Client: The target is bacterial adenine phosphoribosyltransferase: MNRENSTPTEKYDYGKSCEYIKNRVRSIPDWPIEGVIFRDITTLLQDTKAHRAICRIFYDRYRDQNIDKVVGIDARGFLFGSVLAYKLDVGFIPIRKKGKLPYKTISESYSLEYGEGTVEIHEDALTRGERVVIIDDLMATGGTIGAAVNLVDKLGGDIVECAFVVELPDLKGREKLGDRKAFSIVEFEGE

My starting binder is: MKKKYTSKDGPFSDSGFPSNNEVFETDDKKEFIEKLKEKIKEYGKDALSEQIIAIFILQIKKLQ

Predicted starting complex, target first:
Amino acid sequence: MNRENSTPTEKYDYGKSCEYIKNRVRSIPDWPIEGVIFRDITTLLQDTKAHRAICRIFYDRYRDQNIDKVVGIDARGFLFGSVLAYKLDVGFIPIRKKGKLPYKTISESYSLEYGEGTVEIHEDALTRGERVVIIDDLMATGGTIGAAVNLVDKLGGDIVECAFVVELPDLKGREKLGDRKAFSIVEFEGE
Amino acid sequence: MKKKYTSKDGPFSDSGFPSNNEVFETDDKKEFIEKLKEKIKEYGKDALSEQIIAIFILQIKKLQ
């Protein structure tokens, strides 16, 4: 039995949807520098078929997992996380870059080869034992999601999964997660 | 043999979406490497996406 057999009444072809979504990502060659390909997800927001498919995939995946909160990462994780939270009928919690949230926060930094990033969450965002999904648009090096996991852990949240629309596996971001579960709708190999 | 090294990104400040607000171009490889390091350091605190930061790190490694 595969995942498709868990669908209650109508078969939904997630393989065709994932392929459609992948084909709609705008791949921009030689931007921001020559010799690279930037993966731009704005076309997924513009195309209602792609947007619906993404939101359906996430909803169908988490609807029966007793999720208490959806945590979304600044800023593009908000675009998908807010929809998932609405469909699951649960609260949405933002994780933002340093200095963006008002009121009392906790913060977590992550190292970059030539710098660092810092993200924050409200100190009262979660109650201990709440089950959460952490969502972002893209998994690259895993620095941001690793810091987000640490913030949720500090608040006592039970991380069910980290979810992404796009993953760049060559950047080895999953290694930042250890044995934590991660899900990505589409992957791009190469840089 | 001189190459032009161009970066077409800009500070994303608050949006999280990439832009063409800042163009840097040079034919000096060492100057370009130092500019990319400066961008990572400055923007790693603010708004550069992990995808762009990863691109810059990989490019620095290729050029060195």

Consultant: All structures and binding effects here are computed, not measured.

Client: What is the expected effect of Ile40→Val + Ala47→Pro + Leu48→Gly? Binder Ile40 rests against target Tyr114, Ala47 grazes target Lys97, and Leu48 has no steady partner.

Consultant: Binding is expected to improve greatly, so this becomes the working design. Val40 adds target Leu112, Pro47 nestles among target Asp74, Lys97, Val119 and Thr144, and Gly48 makes a backbone hydrogen bond to target Arg76. Proline and glycine may shape the loop to fit, though no mutation is isolated.

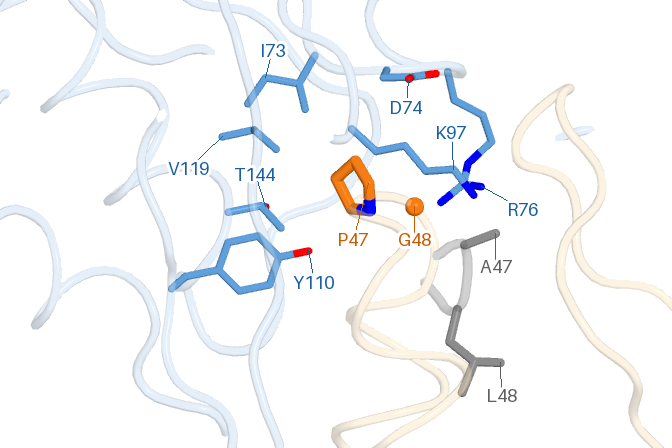
Ala47→Pro + Leu48→Gly near target Asp74, Arg76 and Lys97, with the old binder laid onto the new pose (old side chains gray, new orange, target blue). In every panel, a dashed line is a polar contact in that particular model; the discussion ignores those that don't recur across predictions.

Client: Would Lys8→Val + Gly16→Asp + Ala54→Ser make the complex more or less stable? Lys8's backbone bonds to target Trp31 and Pro32, Gly16's to Arg76, and Ala54 meets Leu171.

Consultant: Less stable, by prediction. Val8 trades the Trp31 bond for packing and Ser54 keeps its partner, but Asp16 loses target Arg76, which may matter.

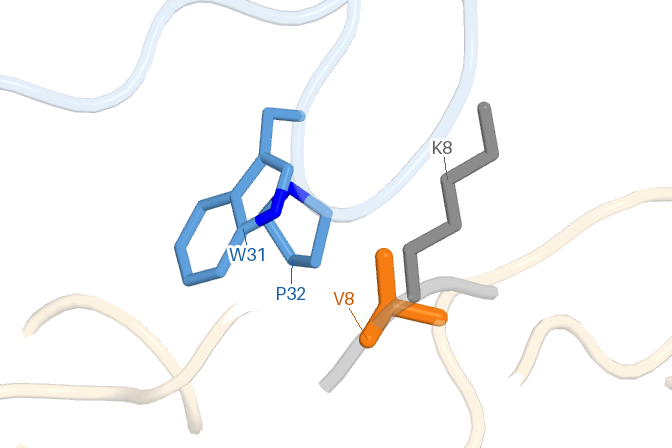
Lys8→Val beside target Trp31 and Pro32.

Client: Would Phe12→Val + Lys37→Arg + Gln51→Phe mature affinity? Phe12 brushes target Arg76, and Lys37 lies against Tyr114. Gln51 sits among target Phe38, Arg39, Leu138 and Leu168, bonding to Arg39's backbone.

Consultant: No, predicted affinity erodes sharply. Val12 loses contact and Arg37 keeps target Tyr114. Phe51 reaches target Glu191 but lets go of Arg39, suggesting that this largely hydrophobic pocket also needs a hydrogen-bonding side chain.

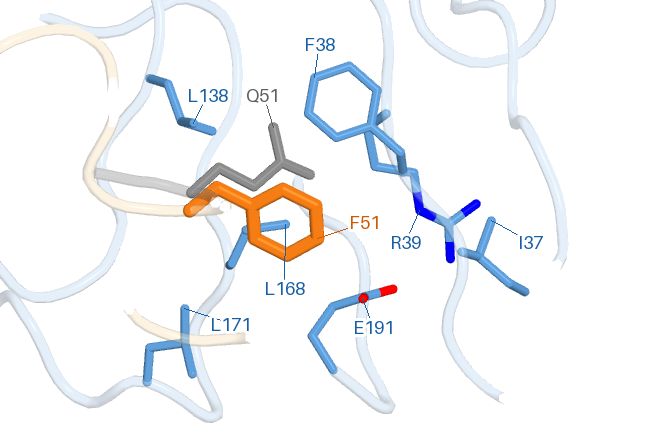
Gln51→Phe among target Phe38, Arg39, Leu138 and Leu168.

Client: Does binding get better or worse with Phe32→Val + Glu50→Arg? Binder Phe32 skims target Ile33, while Glu50 hydrogen-bonds along the target backbone from Ala140 to Thr144.

Consultant: Much worse, the predictions say, with no reliable pose. That loop probably offers backbone NH groups, which suit a carboxylate but not arginine.

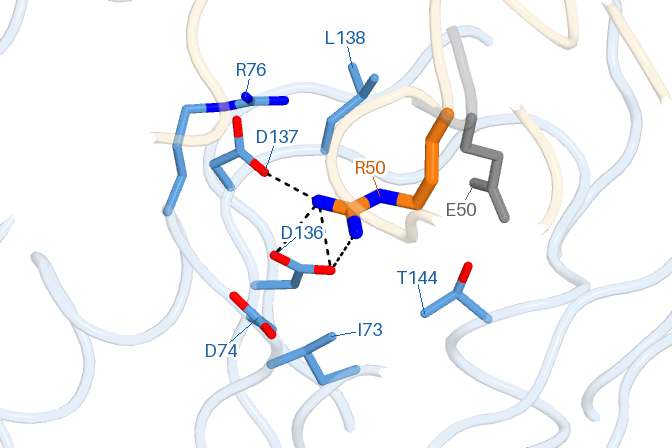
Glu50→Arg near target Asp74, Arg76, Asp136 and Asp137.

Client: What should I expect from Asp9→Trp + Gly16→Tyr + Glu50→Lys? Asp9 contacts target Pro32, Gly16 bonds to Arg76, and Glu50 holds the Ala140 loop.

Consultant: Weaker predicted binding. Trp9 only grazes target Trp31, and Tyr16 swaps Arg76 for Ala75. Lys50 forms salt bridges with target Asp136 and Asp137, but approaches positive Arg76 and forfeits the loop's hydrogen bonds, apparently a poor exchange.

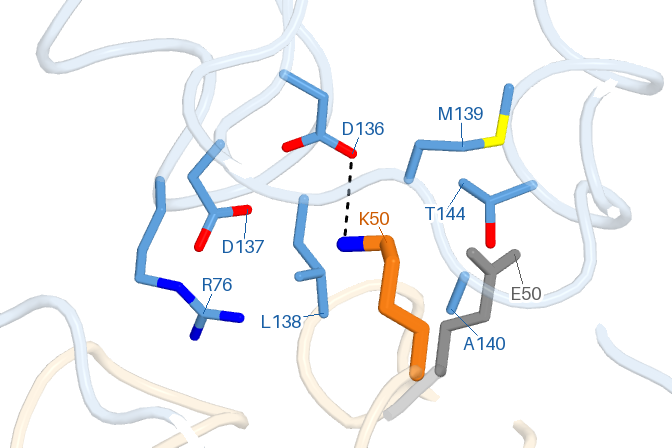
Glu50→Lys near target Arg76, Asp136 and Asp137.

Client: How stable is the complex with Asp14→His + Glu50→Arg? Asp14 has a salt bridge to target Lys100, and Glu50 grips the same loop.

Consultant: Far less stable in the model, with no trustworthy pose. Arg50 is common to both such failures, making it the likely cause, though losing the salt bridge could contribute.

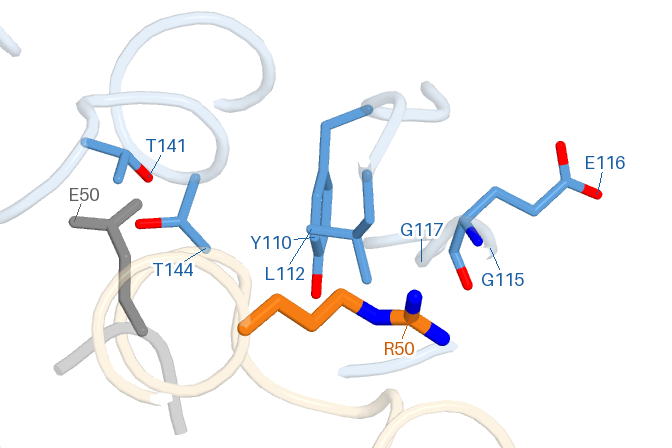
Glu50→Arg laid onto the earlier pose, near target Tyr110, Thr141 and Thr144.

Client: Is Thr6→Ile + Ile53→Val affinity-maturing? Thr6 lightly touches target Pro32, Ile33 and Glu34, and Ile53 brushes Leu112.

Consultant: Yes, computed affinity rises, and the working design takes both. Ile6 stays peripheral, while Val53 settles against target Leu112. The shorter side chain may fit better, but the credit cannot be divided.

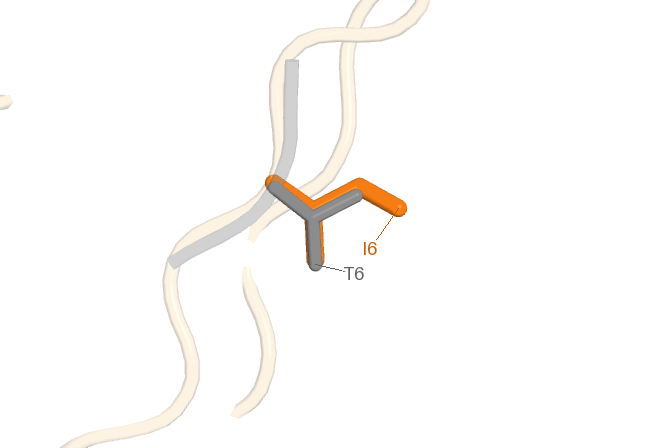
Thr6→Ile, with no target residue close enough to draw.

Client: Better or worse with Ser7→Leu + Glu50→Asp? Ser7 skims target Pro32 and Ile33, and Glu50 bonds to the loop from Thr141 to Thr144.

Consultant: Much worse, most likely, as the model finds no dependable pose. The negative charge is preserved, and there are no contacts to explain the loss.

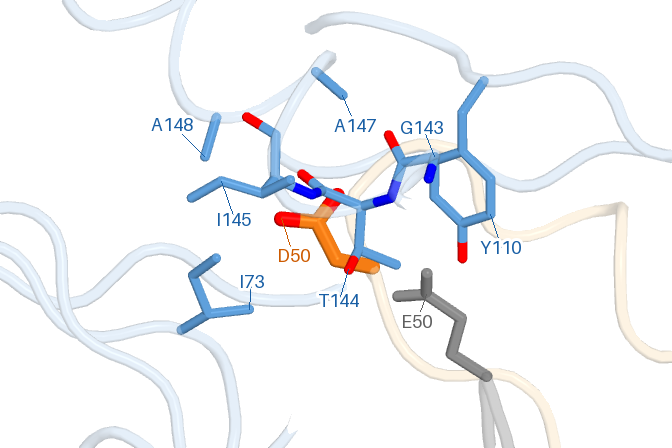
Glu50→Asp laid onto the earlier pose, near target Gly143, Thr144 and Ile145.

Client: And the expected effect of Ser7→Leu + Asn21→Asp + Glu50→Asp? Ser7 and Glu50 start as before, and Asn21 has no lasting partner.

Consultant: Binding is expected to diminish, although a pose emerges. Leu7 lies against target Pro32 and Ile33, and Asp50 bonds to the backbone from Ala140 to Gly142. Asp21 makes no steady contact, so why it softens the loss is unclear.

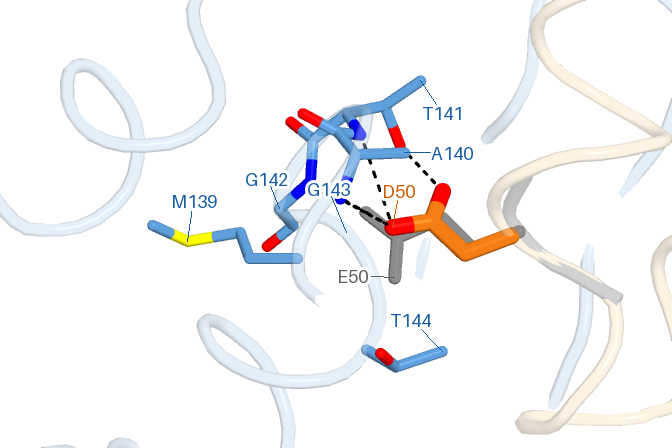
Glu50→Asp beside target Ala140, Thr141 and Gly142.

Client: Would Gly16→Arg + Lys41→Tyr + Ile60→Phe raise or lower stability? Gly16 bonds to target Arg76, Lys41 grazes Tyr114, and Ile60 leans on Tyr114.

Consultant: Modelled stability falls steeply. Arg16 loses its bond, Tyr41 still only grazes, and Phe60 leaves target Tyr114, just brushing Glu113. Binder Phe17 also slips off target Thr42 and Arg76. Position 16 may have little room for a side chain.

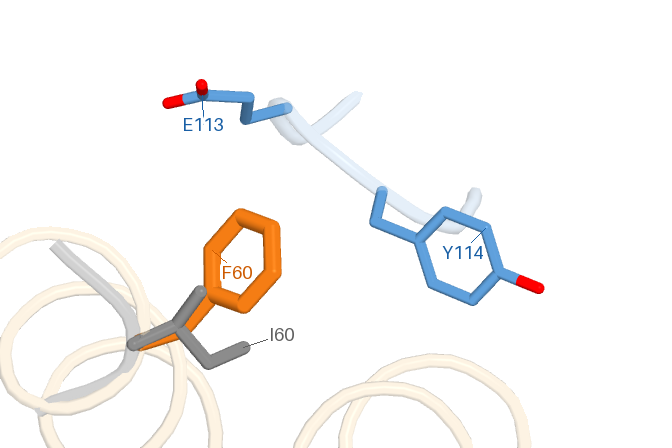
Ile60→Phe near target Glu113 and Tyr114.

Client: Does Phe17→Gln + Pro47→Gln + Phe56→Ile mature affinity? Phe17 covers target Thr42, Leu45 and Arg76, Pro47 fills its niche by Val119, and Phe56 meets Pro32.

Consultant: No, predicted affinity drops heavily. Ile56 keeps target Pro32, but Gln17 disengages and Gln47 retains only target Lys97. Flexible polar side chains seem poor substitutes for those rings.

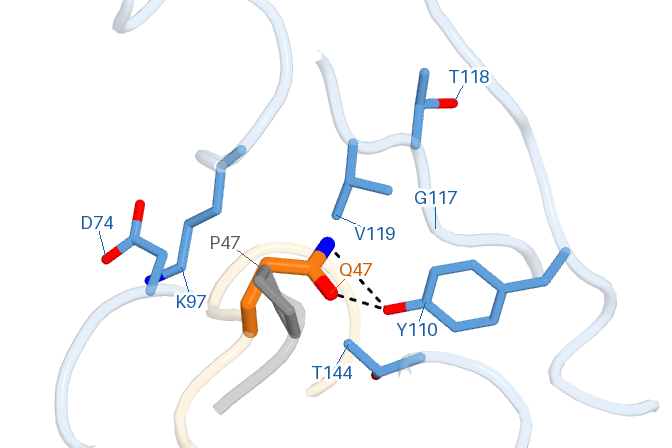
Pro47→Gln near target Asp74, Lys97 and Val119.

Client: Which way does binding go with Gly44→Val + Gln51→Met + Ile57→Lys? Gly44's backbone bonds to target Tyr110, Gln51 to Arg39, and Ile57 contacts Glu113.

Consultant: It is predicted to get much worse. Val44 keeps its bond and adds packing, while Lys57 merely skims target Leu112 and Tyr114. Met51 fills the pocket without the hydrogen bond, again hinting that packing is not enough.

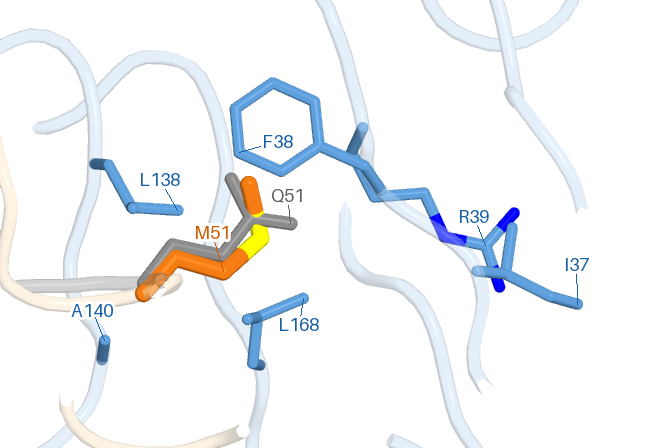
Gln51→Met among target Phe38, Arg39, Leu138 and Leu168.

Client: What effect is expected from Phe12→Tyr + Lys45→Leu + Gln51→Asp? Phe12 brushes target Arg76, Lys45 lightly touches Lys97 and Tyr110 among others, and Gln51 occupies its pocket.

Consultant: A large predicted loss of binding, with no credible pose. Aspartate is shorter than glutamine, charged and unable to donate a side-chain hydrogen bond, so it plausibly mismatches the pocket.

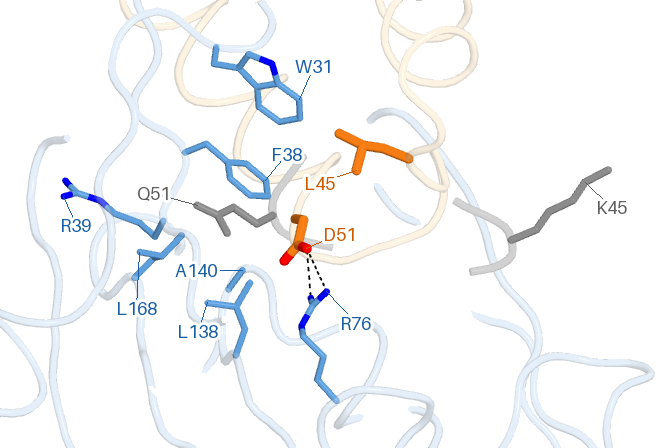
Gln51→Asp + Lys45→Leu, with target Phe38, Arg39, Arg76 and Leu138.

Client: More or less stable with Phe12→Leu + Ser15→Leu + Glu50→Asp? Phe12 grazes target Arg76, Ser15 grazes Ala75, and Glu50 holds the Thr141 loop.

Consultant: More stable, as computed, so all three enter the working design. Leu12 has no steady partner, Leu15 gains a backbone bond to target Arg76, and Asp50 binds the loop as it did earlier. Since Asp50 also appears in losing candidates, its companions probably make the difference.

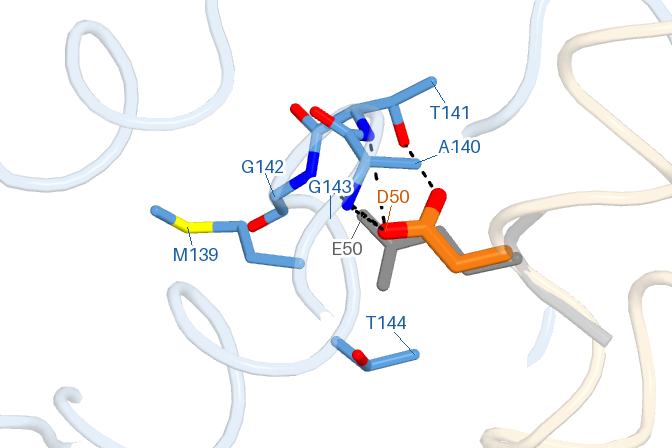
Glu50→Asp against the target loop from Met139 to Thr144.

Client: Would Asn20→Ile + Val40→Ile + Pro47→Gly count as affinity-maturing? Asn20 hydrogen-bonds to target Trp31, Val40 meets Tyr114, and Pro47 sits in its niche.

Consultant: No, expected affinity erodes badly. Ile40 adds target Leu112, but Ile20 loses Trp31 and Gly47 only brushes Lys97. Binder Leu15's bond also disappears. Losing proline's packing and rigidity is a plausible contributor.

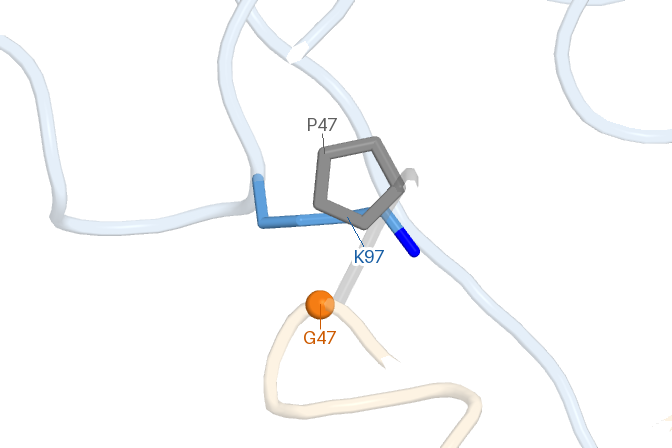
Pro47→Gly near target Lys97, with the old binder laid onto the new pose.

Client: Which design is best overall?

Consultant: The one carrying Thr6→Ile + Phe12→Leu + Ser15→Leu + Ile40→Val + Ala47→Pro + Leu48→Gly + Glu50→Asp + Ile53→Val. It has a confidently modelled interface and is predicted to bind far better than the start: MKKKYISKDGPLSDLGFPSNNEVFETDDKKEFIEKLKEKVKEYGKDPGSDQIVAIFILQIKKLQ

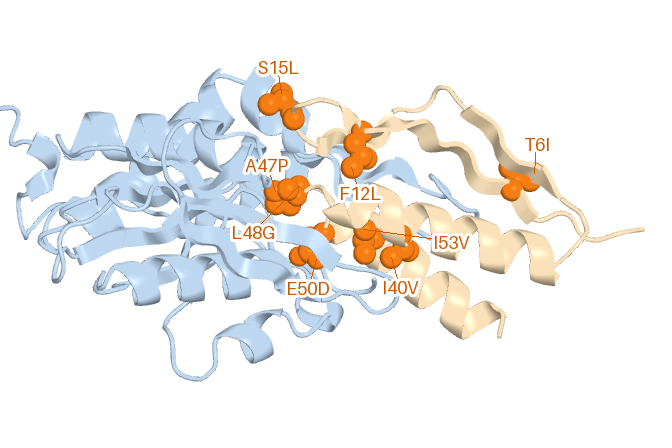
The final complex, target pale blue and binder pale orange, with side chains that differ from the start as orange spheres.

Client: What does this target want from a binder?

Consultant: The predictions favor a carboxylate at binder position 50 for the target's Ala140 loop, and glutamine at 51 to pack in the Phe38 pocket while bonding to Arg39. They favor binder Pro47 in the niche by target Val119, and binder Leu15, Gly16, Phe17 and Gly48 around target Arg76. Binder Asn20 bonds to target Trp31, while hydrophobic side chains at 40, 53, 57 and 60 cover target Leu112 to Tyr114.

They disfavor positive charge at 50, any tested replacement of Gly16 or Gln51, and giving up the rings at 17 and 47. Because every candidate combines mutations, these preferences remain inferences.